This site asks a binder to handle several kinds of chemistry at once. Aromatic rings lie among acidic and basic side chains on a set of strands and loops, so a partner has to cover greasy surface without leaving polar groups stranded. The target is a DUF3601 domain-containing protein from Sphingobium yanoikuyae, and the binder is a nanobody. Every structure and binding change here is computed from modelled interfaces, not measured.

Target sequence: MAANRRYMVVSEFVDFDGHVHREGEAWTFLGASYLPYDDGQSLFVSPDGKSEWHIRLQWRPDAQGHILDHFERYVQLEEVG

Starting nanobody: QVQLVQSGGGLVQAGGSLRLSCAASVRIDSNYDMGWYRQAPGKQRELVADILSSGNIYYADSGKGRFTISRDNAKNTVYLQMNRLKPEDTAVYYCHATETGSPRTIAWGQGTQVTVSS

A model of the two together, with the target as the first chain:
Amino acid sequence: MAANRRYMVVSEFVDFDGHVHREGEAWTFLGASYLPYDDGQSLFVSPDGKSEWHIRLQWRPDAQGHILDHFERYVQLEEVG
Amino acid sequence: QVQLVQSGGGLVQAGGSLRLSCAASVRIDSNYDMGWYRQAPGKQRELVADILSSGNIYYADSGKGRFTISRDNAKNTVYLQMNRLKPEDTAVYYCHATETGSPRTIAWGQGTQVTVSS
Repeated sequence: MAANRRYMVVSEFVDFDGHVHREGEAWTFLGASYLPYDDGQSLFVSPDGKSEWHIRLQWRPDAQGHILDHFERYVQLEEVG
Repeated sequence: QVQLVQSGGGLVQAGGSLRLSCAASVRIDSNYDMGWYRQAPGKQRELVADILSSGNIYYADSGKGRFTISRDNAKNTVYLQMNRLKPEDTAVYYCHATETGSPRTIAWGQGTQVTVSS
């Protein structure tokens, strides 16, 4: 994902915290951080240019590993109309 | 919105200690995880320590055994005690406060420079 580009959820997923990200959810990608203590992948995004969300995923088969391995199936660059 | 004001930091010789503080503008309660990230020149922002609303504490390997995170909810403040500092700890340190609900809204402090000379 490229910083300061807008992305949209194209397939629903559930993150590490149990929060649902439904198709049509959109935000600007601000950055990411790897959290080595639990194989965590943090995404920092802004839905509206005013607030920032911290989406947590985990690189594990029993968590969000499938989502992270196939991330483009869940989140795609929002087309500019 | 949550505003975070950081204090502490500065220049210290290797082996020294610093205590960073981060005060929140609102009452910190069970709805907030708090912690510290750092960013060195030319590097991405990386986790240093988190203290979750549950009380669980996590440390990145880089500071494990040398750094201690704590929070004082009565003072709306989180602290990072950094001992046995090394030159590789040199970075701008950012505290965060993150709502545990949906969405996880994160706020950042203004950053404080920590410089460790050899």

Residues are numbered sequentially along each chain, without an antibody numbering scheme. In the starting model, the binder's CDR3 loop runs along target residues E52 to H54 and reaches D17, H19, F44 and R56. Its framework and CDR2 meet target S33, L35, Y37 and F44. All replacements are in the binder.

## Mutant 1: P103F and T105Y

In CDR3, P103 rests against target W53, while T105 only grazes target E52 and W53. Against the starting design, the mutant is predicted to lose heavily on affinity. The model cannot place it reliably on the target. Two large rings may crowd the loop, or losing proline may loosen it, and the replacements cannot be judged separately.

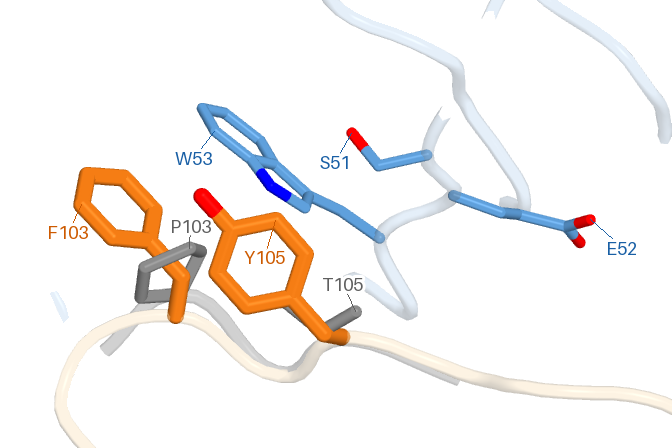
P103F and T105Y near target S51, E52 and W53, with old side chains in gray, new ones in orange and target residues in blue. These views use one predicted model apiece and draw its polar contacts as dashes; the discussion ignores those that don't recur across predictions.

## Mutant 2: T105V

This replacement swaps the hydroxyl of T105, at the fringe of target E52 and W53, for a methyl group. If tested, it should come out far behind the starting design. No dependable binding geometry emerges. Such light contacts do not explain the loss, but since the shape hardly changes, polarity may matter here.

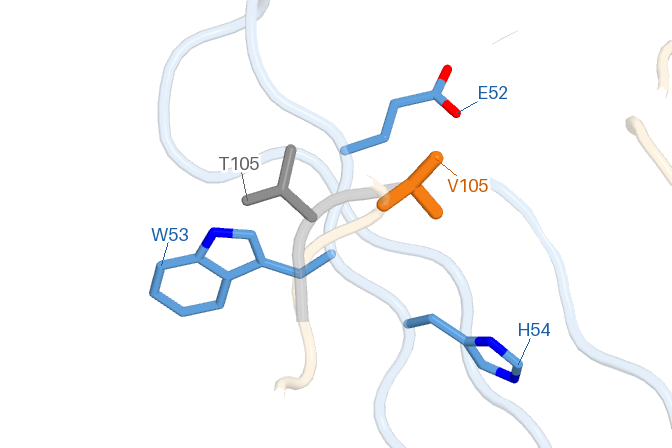
T105V beside target E52, W53 and H54.

## Mutant 3: Y58V and T105R

Y58 in CDR2 lies against target Y37, and T105 skims target E52 and W53. Together, the replacements improve predicted binding, and this becomes the best design so far.

V58 still meets target Y37, and R105 remains peripheral. Binder L47 shifts from target L35 to P36, while S102 now hydrogen-bonds to target H19 and P103 leans on it. A positive charge near target E52 could help, but no salt bridge appears there, and neither replacement can claim the gain alone.

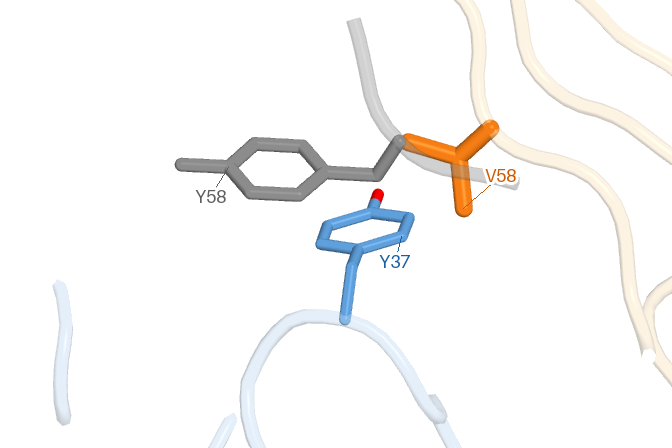
Y58V next to target Y37.

## Mutant 4: S102T

S102 in CDR3 makes a hydrogen bond to target H19. With threonine in its place, the binder is expected to hold the target more tightly, so S102T is carried forward.

T102 nestles against target D17 and H19, without that hydrogen bond. Binder P103 leaves H19, and R104 loses its salt bridge to D17. The added methyl may improve the fit or steady the loop, though the contacts alone do not account for a net gain.

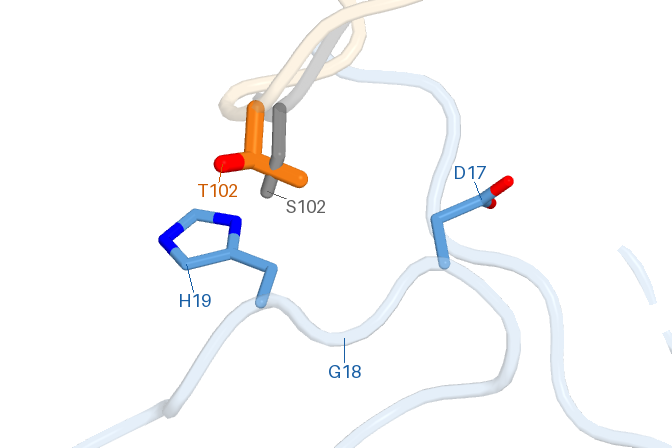
S102T alongside target D17, G18 and H19.

## Mutant 5: P103E and I106V

P103 sits on target W53. I106, also in CDR3, touches target F44, E52 and H54, and its backbone hydrogen-bonds to that of E52. From what the model says, this pair likely diminishes binding a great deal.

E103 gives up W53 and only brushes target H19. V106 keeps the backbone bond but loses its other contact with E52. Both changes remove nonpolar contact, so either could be responsible.

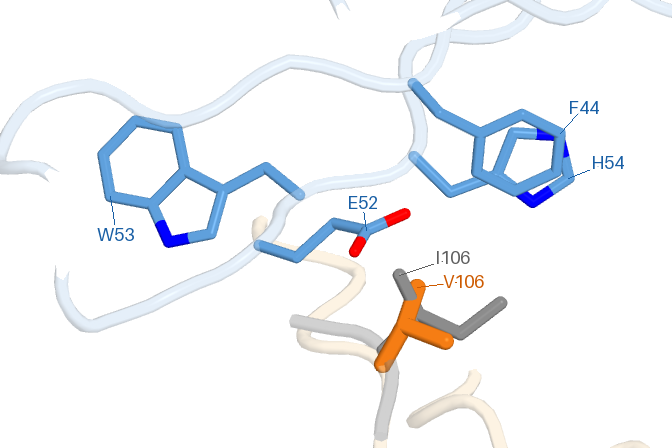
I106V among target F44, E52, W53 and H54.

## Mutant 6: V58Y and T100L

V58 touches target Y37, whereas T100 in CDR3 has no lasting contact with the target. Against the best design so far, this mutant wins on predicted affinity, and both replacements are kept.

The restored Y58 meets target Y37, and L100 stays out of contact. Binder R104 regains its salt bridge to target D17 as T102 withdraws from that residue, and P103 returns to target H19. The tyrosine may offer a broader surface, or the leucine may reshape the loop, but their effects are not separated.

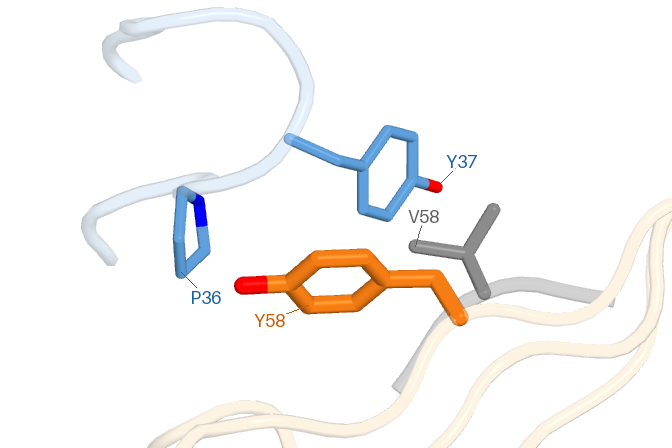
V58Y near target P36 and Y37.

## Mutant 7: R104G

R104 in CDR3 forms a salt bridge with target D17 and lies along target H54, hydrogen-bonding to it through both backbone and side chain. It also sits close to the like charge of target R56. In a test, R104G would be expected to fall far behind the best design so far.

G104 retains only the backbone bond. Binder D33 pairs with R56 and binder T98 bonds to H54, but D33 also lies near the negative D17. These contacts apparently cannot stand in for a long, charged side chain, and glycine may also slacken the loop.

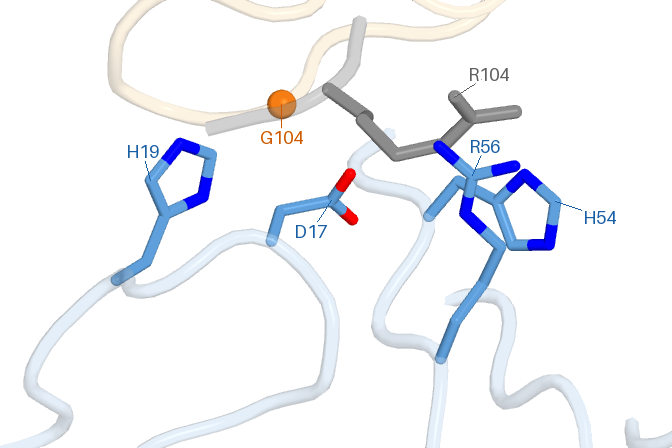
R104G with target D17, H19, H54 and R56.

## Mutant 8: I106P

I106 combines side-chain contact around target F44 and H54 with a backbone bond to target E52. I106P sharply weakens predicted binding, and the model finds no convincing complex. Proline has no amide hydrogen to donate and restricts the backbone, so it probably disrupts pairing with the target strand.

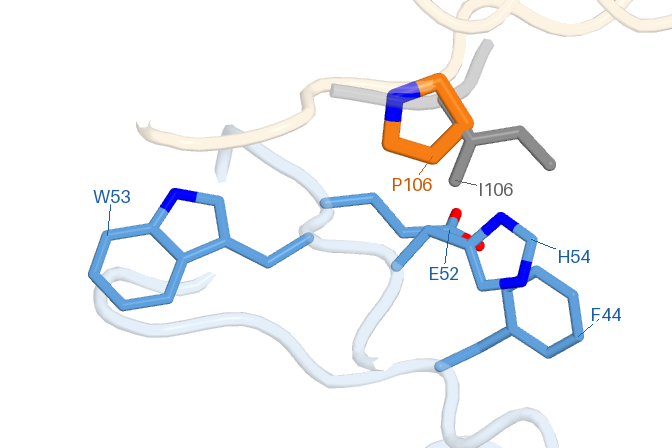
I106P facing target F44, E52, W53 and H54.

## Mutant 9: R105G and I106L

R105 lightly touches target E52 and W53, while I106 fits against target F44, E52 and H54. With both replaced, the binder is predicted to grip much more loosely. Its placement is uncertain. Glycine could make this stretch too flexible, and leucine branches differently from isoleucine, so either might unsettle the strand pairing.

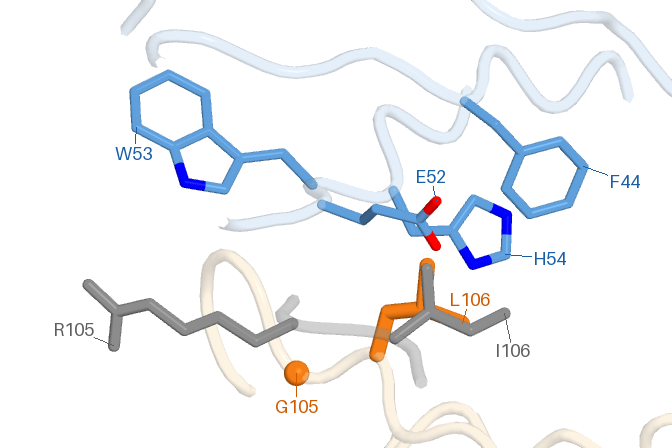
R105G and I106L by target F44, E52, W53 and H54.

## Mutant 10: R105H

Here R105, on the margin of target E52 and W53, changes alone. According to the model, R105H likely has little or no effect on binding, and arginine stays.

H105 just reaches target S51, E52 and W53. Histidine is usually uncharged, so a full positive charge seems unnecessary. Given the valine result, polarity is the more plausible preference.

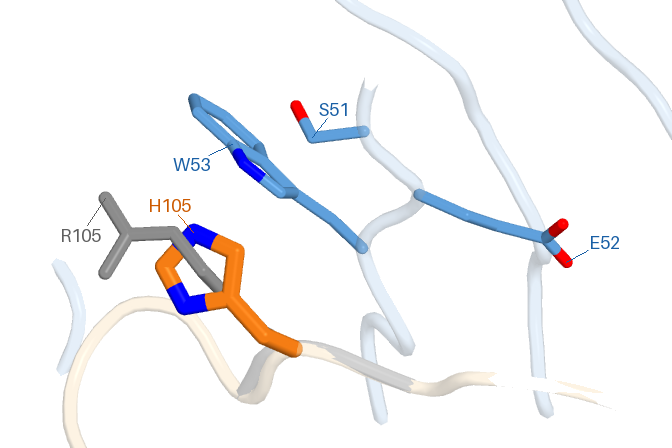
R105H beside target S51, E52 and W53.

## Mutant 11: T102L and R104G

T102 rests on target H19, and R104 spans target D17, H54 and R56. Against the best design so far, the mutant loses by a wide margin on computed affinity.

L102 still touches H19, while G104 keeps just its backbone bond to H54. Binder D33 and T98 again engage R56 and H54. R104G alone already causes a large predicted loss, so we learn only that leucine does not rescue it.

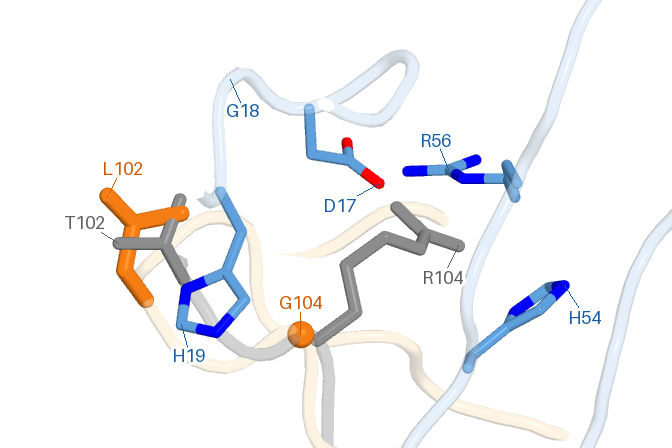
T102L and R104G near target D17, H19, H54 and R56.

## Mutant 12: Y58V and P103Q

Y58 contacts target Y37, and P103 touches target H19 and W53. If tested, this mutant should come out behind the best design so far.

Q103 holds on to W53 but leaves H19, which gains a hydrogen bond from the backbone of binder G101. Binder V58, L47 and D50 all lose touch with target Y37. That release may be the cost, yet V58 appeared in an earlier predicted gain, so valine cannot simply be blamed.

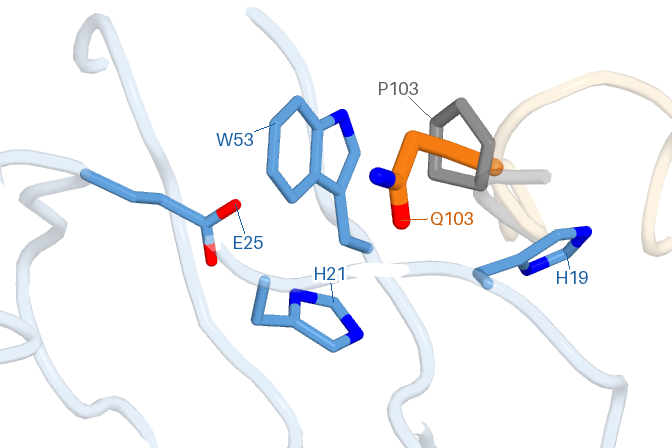
P103Q with target H19, H21, E25 and W53.

## Mutant 13: D50L and I106R

D50 in CDR2 touches and hydrogen-bonds to target Y37, while I106 covers target F44, E52 and H54. The pair greatly weakens binding in the model, which yields no trustworthy arrangement. Leucine cannot make the side-chain hydrogen bond, and arginine brings charge to a largely nonpolar contact. Either mismatch might suffice.

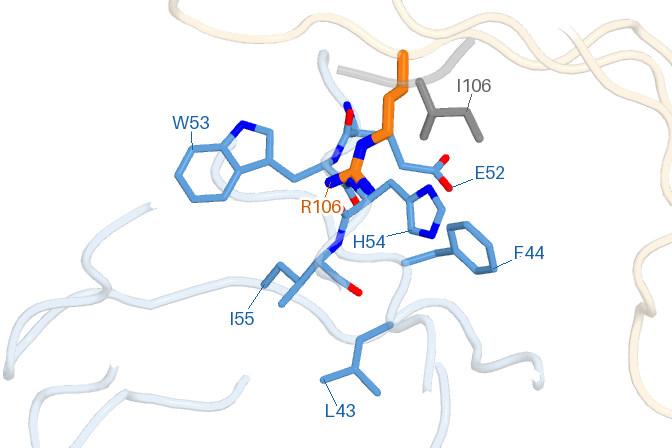
I106R, laid onto the earlier design's pose, near target F44, E52, W53 and H54.

## Mutant 14: R104T and I106L

R104 links target D17 and H54, and I106 lies against target F44, E52 and H54. Once both are replaced, the binder is expected to bind far more loosely.

L106 preserves the isoleucine's contacts. T104 keeps the backbone bond to H54 and hydrogen-bonds to D17, but loses the salt bridge and its side-chain contact with H54. Binder R45 also drops its backbone bond to target S33. The shorter residue at 104 is the likelier cause, although leucine is not cleared.

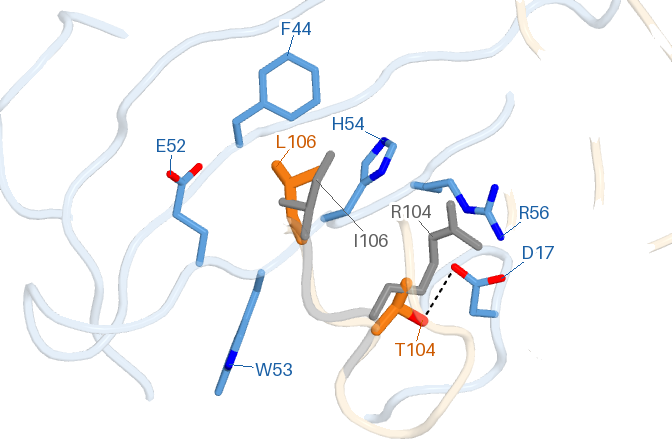
R104T and I106L with target D17, F44, E52, H54 and R56.

## Mutant 15: D50V and P103S

D50 hydrogen-bonds to target Y37, and P103 lies against target H19 and W53. The calculation says these replacements likely diminish binding severely, and it offers no reliable structure. Valine removes a hydrogen-bonding group, and serine gives up proline's rigid ring. Their shares of the loss are unknown.

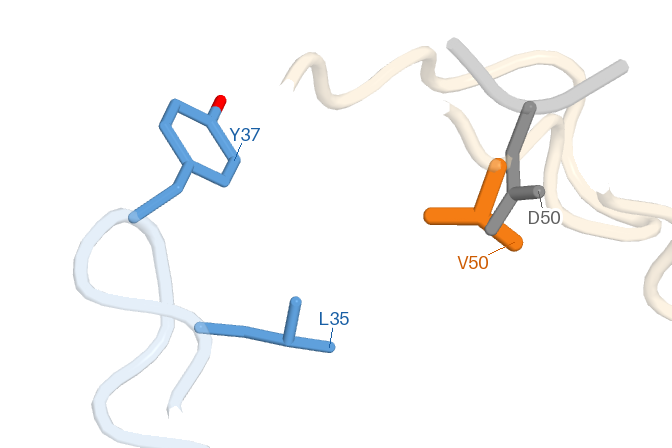
D50V near target L35 and Y37.

## Mutant 16: Y58S and R104K

Y58 leans on target Y37, while R104 pairs with target D17 and bonds to target H54. Against the best design so far, the mutant loses badly on predicted affinity. The model does not settle on a complex. Lysine keeps the charge but lacks arginine's flat, hydrogen-bonding guanidinium group. That may matter, but so may the missing ring at 58.

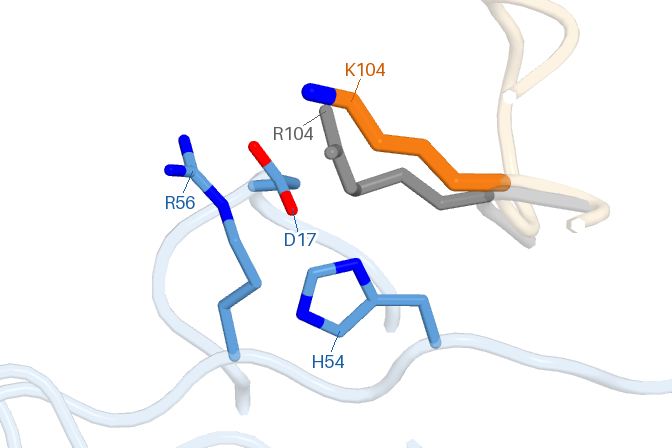
R104K among target D17, H54 and R56.

## Mutant 17: I106K

This replacement puts a flexible, charged chain where I106 meets target F44, E52 and H54. If tested, it should trail the best design so far by a long way. No credible docking results. Lysine can still make backbone bonds, so the trouble is probably its side chain, whose charge suits F44 poorly despite the nearby acidic E52.

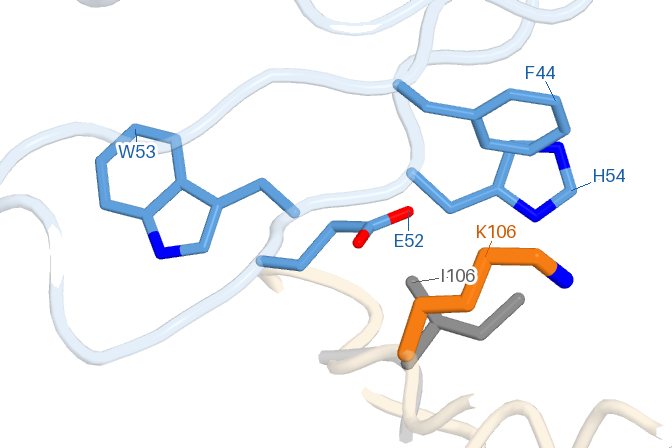
I106K facing target F44, E52, W53 and H54.

## Mutant 18: T102Q and R104M

T102 touches target H19, and R104 reaches across target D17, H54 and R56. Together, the replacements strongly weaken predicted binding.

Q102 contacts target G18 and H19 and hydrogen-bonds to the backbone of D17. M104 touches D17 and keeps the backbone bond to H54, but loses the salt bridge and the side-chain contacts with H54. Length alone seems insufficient at 104, though glutamine may share the blame.

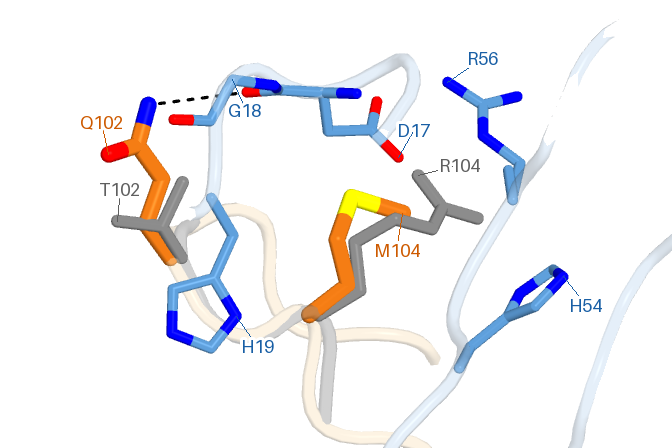
T102Q and R104M near target D17, G18, H19, H54 and R56.

## What this target wants from a binder

The best design overall is mutant 6, which differs from the start by T100L, S102T and T105R. It is predicted to bind far better than the starting nanobody, with a confidently modelled interface.

Final nanobody: QVQLVQSGGGLVQAGGSLRLSCAASVRIDSNYDMGWYRQAPGKQRELVADILSSGNIYYADSGKGRFTISRDNAKNTVYLQMNRLKPEDTAVYYCHATELGTPRRIAWGQGTQVTVSS

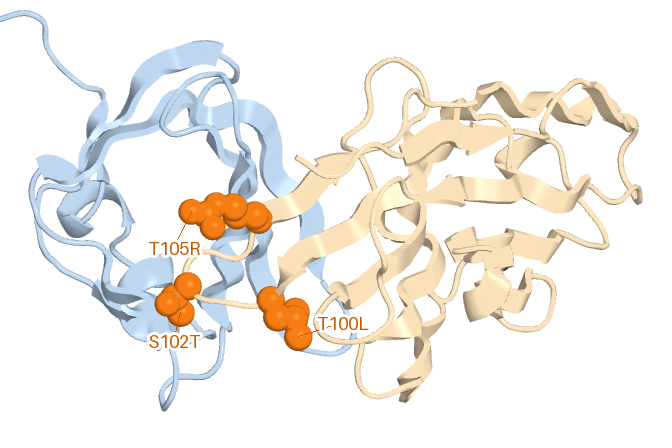
The whole final complex, with the target in pale blue, the binder in pale orange and side chains that differ from the start as orange spheres.

The predictions favor a CDR3 whose backbone pairs with target E52 and H54, anchored by binder R104 and I106. Position 104 does best with arginine, which reaches both target D17 and H54. Position 106 does best with isoleucine, a branched, nonpolar side chain against target F44. Threonine is preferred to serine at 102, by target H19, and arginine and histidine serve about equally at 105. Proline at 103, against target H19 and W53, looks worth keeping, although it is only ever replaced alongside another residue.

Outside CDR3, the favored design surrounds target Y37 with binder L47, Y58 and the hydrogen-bonding D50. Binder Y37 and W108 cover target F44, W108 also bonds to target E52, and the backbone of binder R45 bonds to target S33. These framework residues are never varied.

The clearest things to avoid are glycine at 104, valine at 105, and proline or lysine at 106. Evidence from paired replacements also argues, less firmly, against other substitutes for R104 and against nonpolar residues at 50.